Client: What is the target, and where does the binder sit on it?

Consultant: It is a bacterial Knr4/Smi1-like domain-containing protein, possibly just one domain of it. The site combines a helical stretch bearing charged residues and tyrosines with neighboring loops and strands.

Client: These are the sequences, with a 67-residue minibinder as the starting design.

Target: MDCVSVKKNVIELEERLKITFPKPYFDFLCHIKADDVFEVEGSGIGLFSYSDIEERNETYEVRAYEPNYLMIGQDGDMGYFISTNTPNDHSIYANDLGALGSLQMNKAASDIFELINKFQ

Starting binder: NRELRRALRDVTEGFERRVGVAREVFRAALAAGERPPREVLEDYLARLDVLTRAYGVELEREIRRHQ

Co-folded model of the target and the binder:
């Protein structure tokens, strides 16, 4: 699958979700191929491709518990999120999937690439 | 298939951890006494339903991946 097709699919995802991805995260999605999970080396974190994001968010009913966040990855019981109502916020947040809506989001990284490189 | 059994065990362990966290949230909310206990219980039961359904989804996903 070429980069042009992936970029088109990412843009279509933004339209379906009615959000604008933070620029670094948009770039990340455009540079990985669609598959089940992008594994962050040195960690247990799996980052979703553009084709899996909607279904993965439905699985934990993220919209119901955290309407201003989108889950973009998972490490067992820990979810990883971006803010959906603050496009200039490039931060990656973490929260326990057993406590969505009950605990404050924790900033895990300043952007997706910092998260990926954090465990190198 | 050894790979599948390991994957299913990992999914199950993650589910058990999430349930444990949900139970701690429930216990803490009861202890705080700031909300009606019935409302706290209903929220807890609703969360368990979500986590249990998510567990089934994740198990099925692993089975399909190893076919």

Consultant: All structures and changes in binding here come from computation, not measurement. Each mutant is built on the best design so far, the incumbent, and compared with it.

Client: What does E58→F do, in the binder's second helix?

Consultant: Binder E58 hydrogen-bonds to target Y60 and Q74 and rests against Y60. With phenylalanine, predicted binding is much weaker. No reliable pose emerges, plausibly because a bulky ring cannot replace those hydrogen bonds.

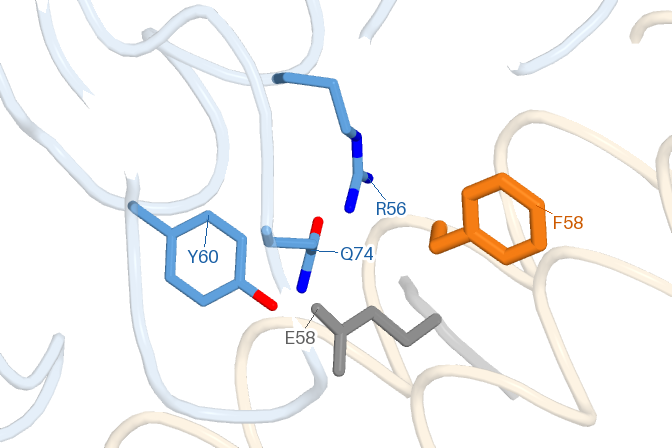
E58→F near target R56, Y60 and Q74, with the old side chain gray, the new one orange and target residues blue. Throughout, dashed lines are the polar contacts of just the one model drawn; the text follows the consensus of the predictions, so the two can differ.

Client: And R61→H, further along that helix?

Consultant: Binder R61 forms a salt bridge with target E55 and lies against the like-charged R56. Predicted binding weakens. Histidine only grazes R56, and is probably too short and too weakly charged to hold E55. A new salt bridge from binder R65 to target E39 does not compensate.

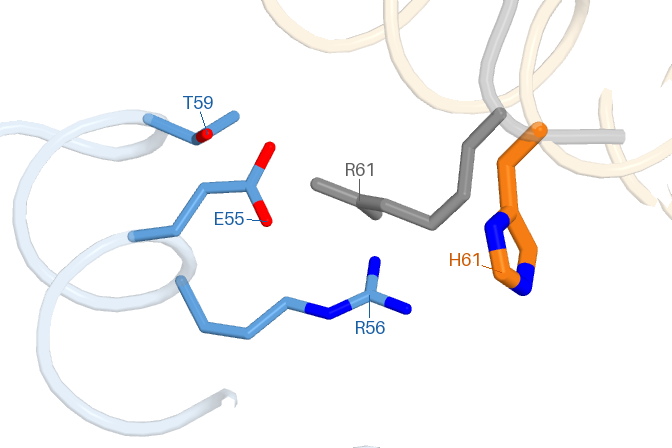
R61→H with target E55, R56 and T59.

Client: What about R18→I together with R53→M?

Consultant: R18, in the first helix, hydrogen-bonds to target Y60 and the G76 backbone and touches Y60, D77 and L97. R53, in the second, pairs with target E61. The mutant is predicted to bind far more weakly, and its placement is uncertain. Losing those polar links may be responsible, but the two substitutions cannot be separated.

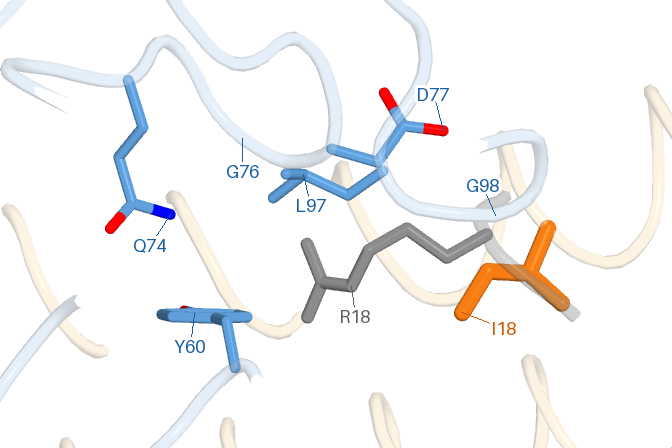
R18→I with target Y60, G76, D77 and L97.

Client: How does R47→K with A54→S fare?

Consultant: Both are in the second helix. R47 lies along target G98 and A99, hydrogen-bonding to S102 and the backbone of G98 and L100, while A54 touches target T59 and Y60. Predicted binding falls sharply. Serine retains alanine's contacts, whereas lysine meets target Y65 and keeps only the L100 hydrogen bond. That suggests the loop needs arginine's broad array of donors, though serine may contribute.

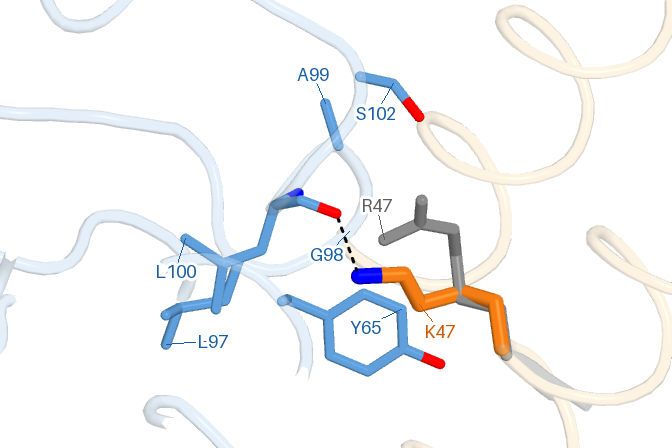
R47→K with target Y65, G98, L100 and S102.

Client: Suppose R47→Y is combined with E58→F.

Consultant: That replaces the arginine gripping the target's G98 loop and the glutamate bonded to target Y60 and Q74. Predicted binding is far weaker, with no dependable pose. E58→F does that alone, so little can be inferred about tyrosine.

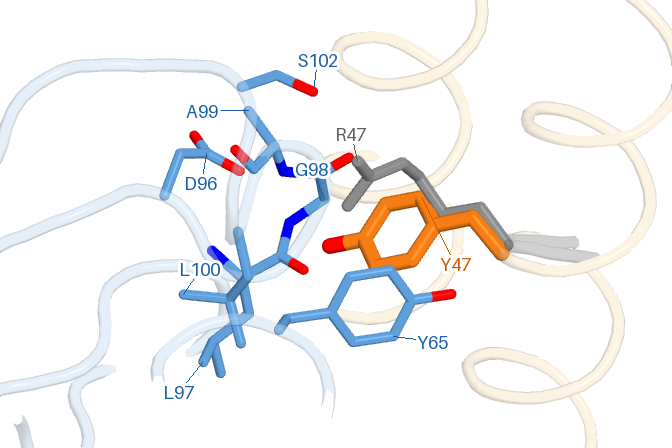
R47→Y, overlaid on the earlier design's pose, with target G98, A99, L100 and S102.

Client: What happens with R18→M alone?

Consultant: It removes the arginine's hydrogen bonds to target Y60 and G76, and predicted binding is weaker. Methionine finds no lasting contact, the binder shifts, and binder V21 and R47 lose contacts with target G98. In these surroundings, it apparently cannot hold the first helix in place.

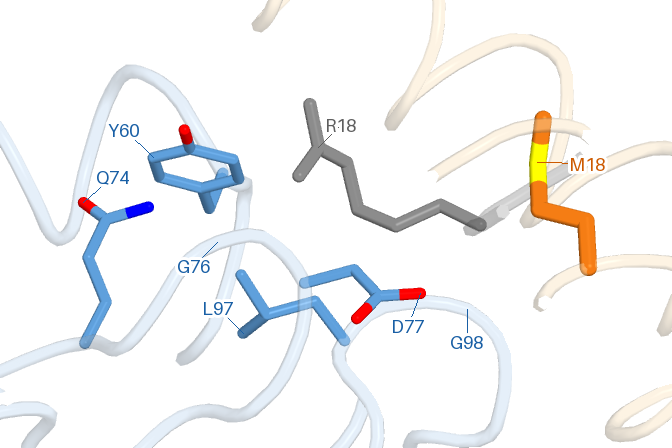
R18→M with target Y60, G76, D77 and L97.

Client: And A22→S, in the first helix?

Consultant: A22 just brushes target G98. Predicted binding is essentially unchanged. Serine brushes it too, so this marginal position seems to accept either small residue. The starting design remains the incumbent.

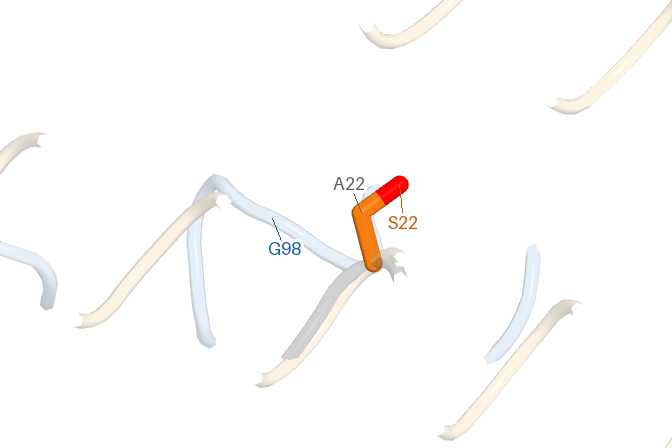
A22→S beside target G98.

Client: What does E58→Q give?

Consultant: It keeps the shape of the glutamate bonded to target Y60 and Q74 but removes its charge. Predicted binding drops steeply, and no trustworthy pose is found. The negative charge probably matters, perhaps because target R56 is nearby.

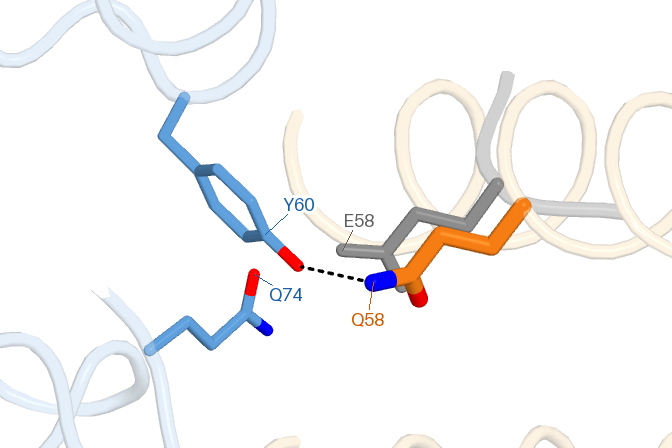
E58→Q with target Y60 and Q74.

Client: And E58→D?

Consultant: This shortens the same side chain by one carbon and keeps the charge. Predicted binding is stronger. Aspartate gives up target Q74, keeps the Y60 hydrogen bond and gains a salt bridge with R56, so the shorter acid seems better placed. D58 enters the incumbent.

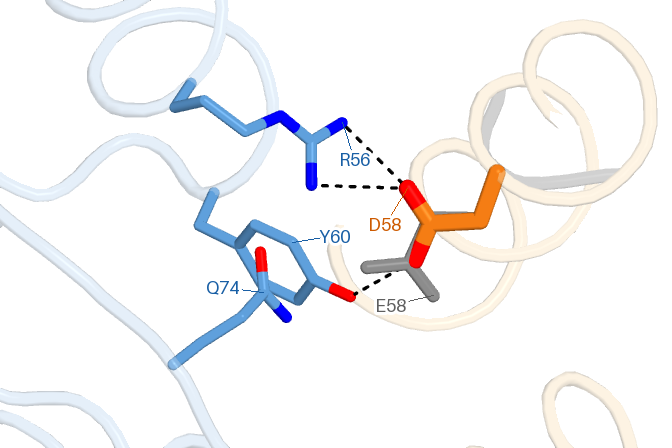
E58→D with target R56, Y60 and Q74.

Client: What about G14→A, in the first helix?

Consultant: G14 hardly reaches target D77. The substitution strengthens predicted binding and is carried forward. The new methyl group sits against target G76, likely filling a small gap, and alanine also favors a helix more than glycine does.

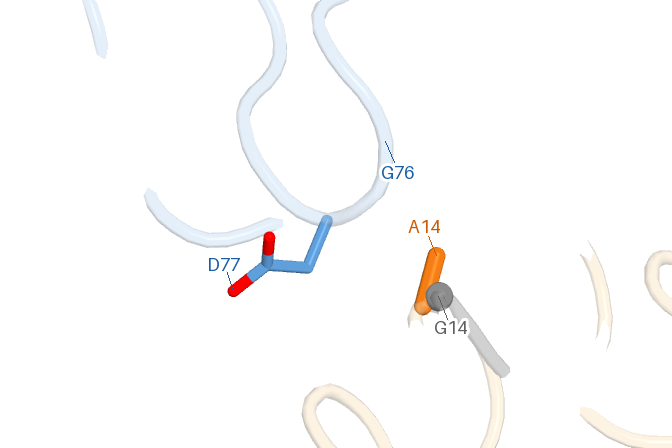
G14→A with target G76 and D77.

Client: How about R17→K, one turn along?

Consultant: In the incumbent, R17 lies against target D77 and forms a salt bridge with it. Predicted binding holds level. Lysine makes the same contacts, suggesting that either positive side chain will serve. R17 stays.

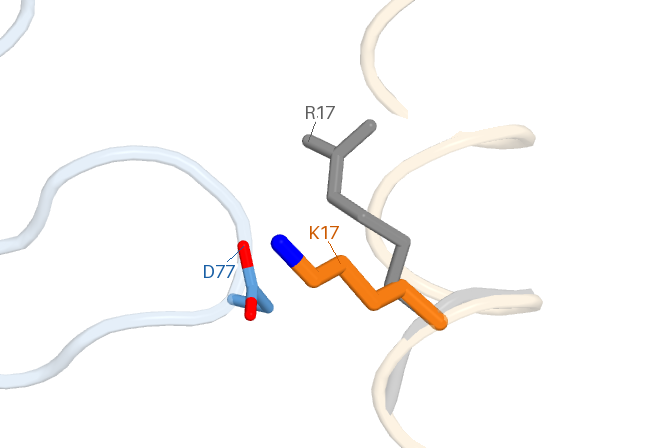
R17→K beside target D77.

Client: And R53→K?

Consultant: R53 now hydrogen-bonds to the backbone of target T59 as well as pairing with E61. There is no appreciable change in predicted binding. Yet lysine makes no persistent contact, so those links may contribute little. The incumbent keeps R53.

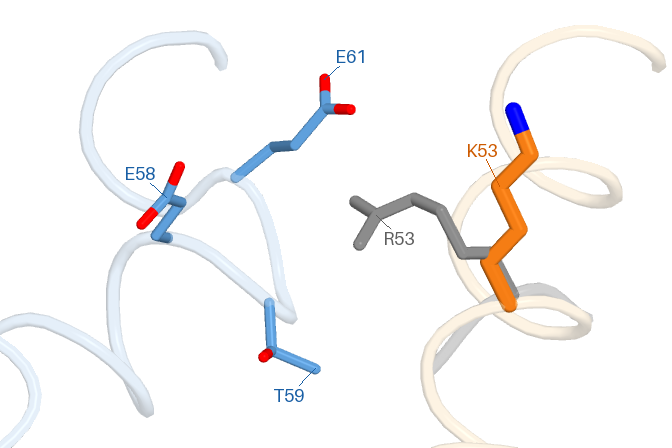
R53→K with target T59 and E61.

Client: What comes of R18→M with V57→D?

Consultant: R18 still bonds to target Y60 and G76, and V57, in the second helix, rests on target T59. Predicted binding is much weaker. Methionine merely skims target D77, aspartate has no stable partner, and contacts with target G76 and G98 are lost elsewhere. A charge replacing a hydrophobic contact may add to the loss of arginine, but their shares are unknown.

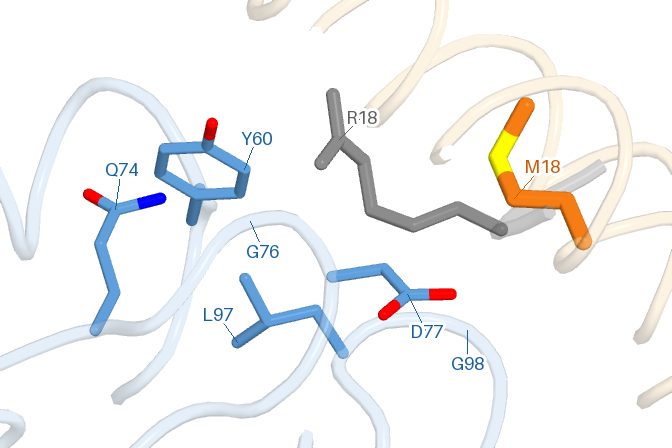
R18→M with target Y60, G76, D77 and L97.

Client: And R18→M with V21→A?

Consultant: Along with that arginine, this replaces a first-helix valine that touches target D96, G98 and A99. Predicted binding comes out stronger, and both substitutions join the incumbent. Methionine now nestles against target Y60, D77, L97 and G98, alanine touches G98, and binder R47 reaches target Y65. The smaller neighbor may let methionine settle in, but V21→A is never tested alone, so the credit belongs to the pair.

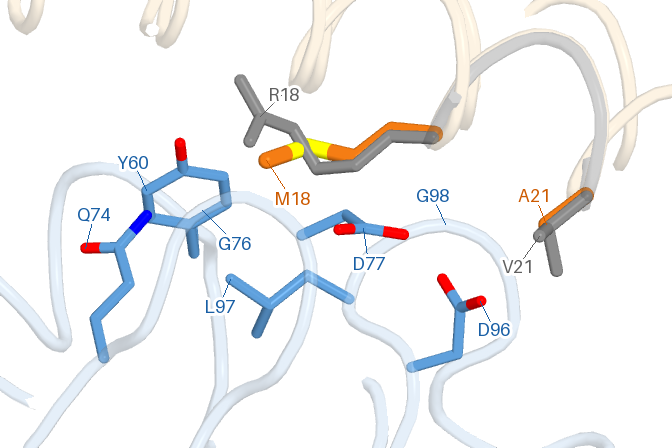
R18→M and V21→A with target Y60, D77, L97 and G98.

Client: What does A21→I do from there?

Consultant: A21 sits against target G98. With isoleucine, predicted binding is greatly weakened. It touches target D96 and A99 instead, while binder A14 loses target G76, M18 loses Y60 and R47 loses its hydrogen bond to G98. The bulk probably props the helix away from the loop, consistent with methionine also failing to settle beside valine.

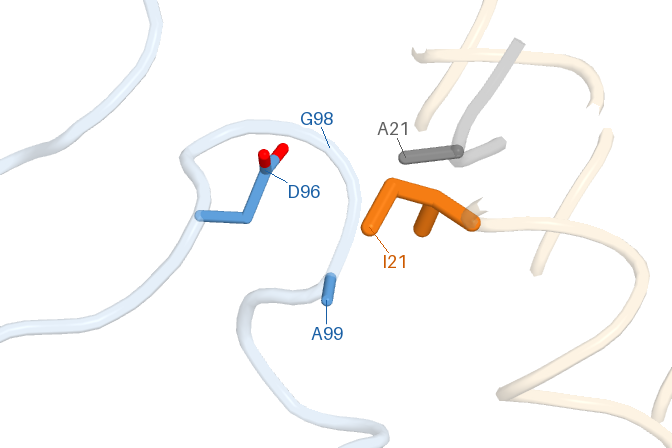
A21→I with target D96, G98 and A99.

Client: How does D58→K compare?

Consultant: D58 pairs with target R56 and hydrogen-bonds to Y60. Reversing the charge makes predicted binding far weaker. Lysine holds no steady contact and is presumably repelled by R56, which fits the preference for an acid here.

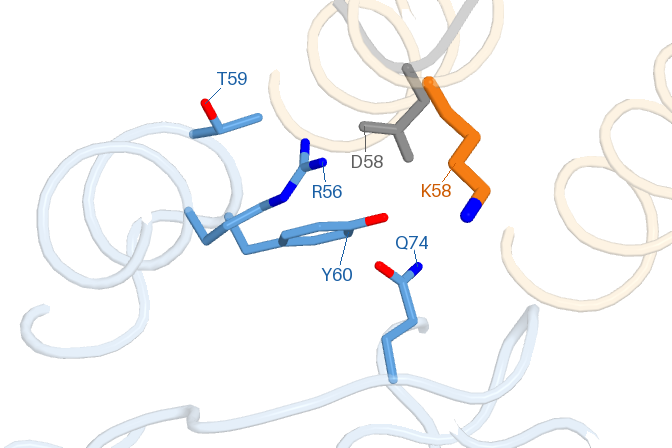
D58→K with target R56 and Y60.

Client: What about A21→P with V57→A?

Consultant: A21 contacts target G98, and V57 contacts target T59. A large loss of binding is predicted. Proline makes no lasting contact, and alanine only grazes target R56 and T59. Proline may distort the first helix and alanine may leave a gap, but neither effect is isolated.

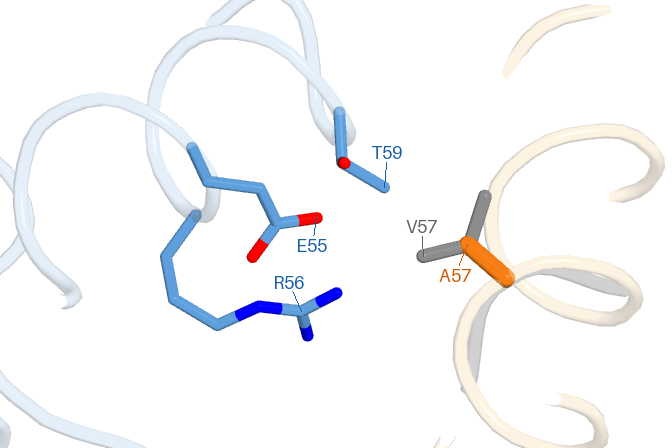
V57→A with target E55, R56 and T59.

Client: And R47→D?

Consultant: R47 touches target Y65, G98 and A99 and hydrogen-bonds to S102 and the loop backbone. Predicted binding is drastically weaker, leaving no credible pose. Aspartate is short and cannot donate hydrogen bonds to backbone carbonyls, which likely explains the loss.

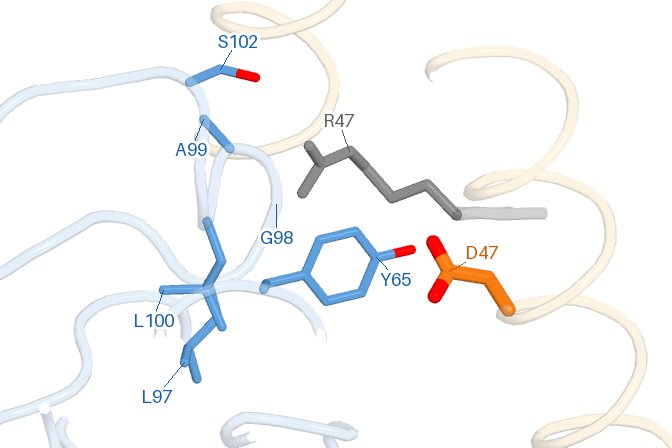
R47→D, overlaid on the earlier design's pose, with target Y65, G98, L100 and S102.

Client: What does R27→Q change?

Consultant: R27, in the first helix, has no regular contact with the target. Predicted binding stays about the same. Glutamine has none either, as expected away from the interface, and R27 is retained.

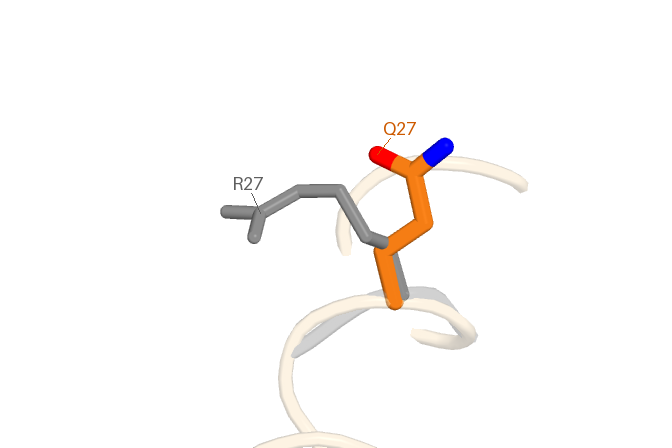
R27→Q, with no target residue close enough to be drawn.

Client: Which design is best overall?

Consultant: The incumbent carrying G14→A, R18→M, V21→A and E58→D. Its predicted binding is much stronger than the starting design's, and its interface is modelled with confidence.

Final binder: NRELRRALRDVTEAFERMVGAAREVFRAALAAGERPPREVLEDYLARLDVLTRAYGVDLEREIRRHQ

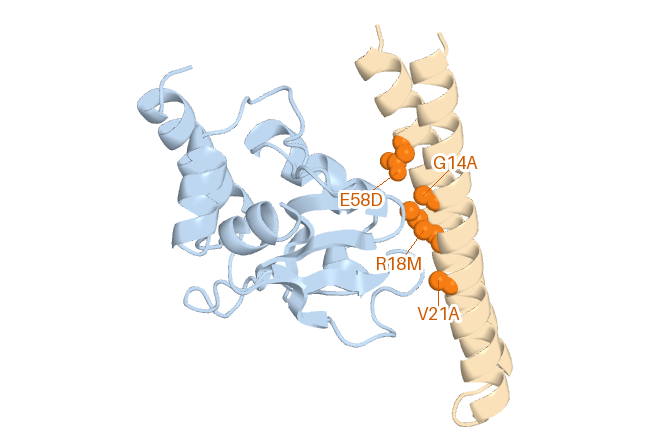
The whole final complex, with the target pale blue, the binder pale orange and side chains that differ from the start as orange spheres.

Client: So what does this target want from a binder?

Consultant: On the second helix, the predictions favor arginine at 47, donating hydrogen bonds to the target's G98 loop, and an acid at 58, preferably aspartate, engaging target R56 and Y60. Arginine at 61 is preferred over histidine opposite target E55. V50, L51 and A54 cover target Y60 and V57 meets T59, though none is tested alone.

On the first helix, they favor a close fit: alanine at 14 against target G76, and methionine at 18 against Y60 and L97, paired with alanine at 21 over G98. Binder positions 17 and 53 accept lysine, 22 accepts serine and 27 accepts glutamine.

The things to avoid are a neutral or positive residue at 58, loss of arginine at 47, and bulk at 21 beside M18. Proline at 21 is also suspect, as is any change at 57, although that evidence comes only from double substitutions.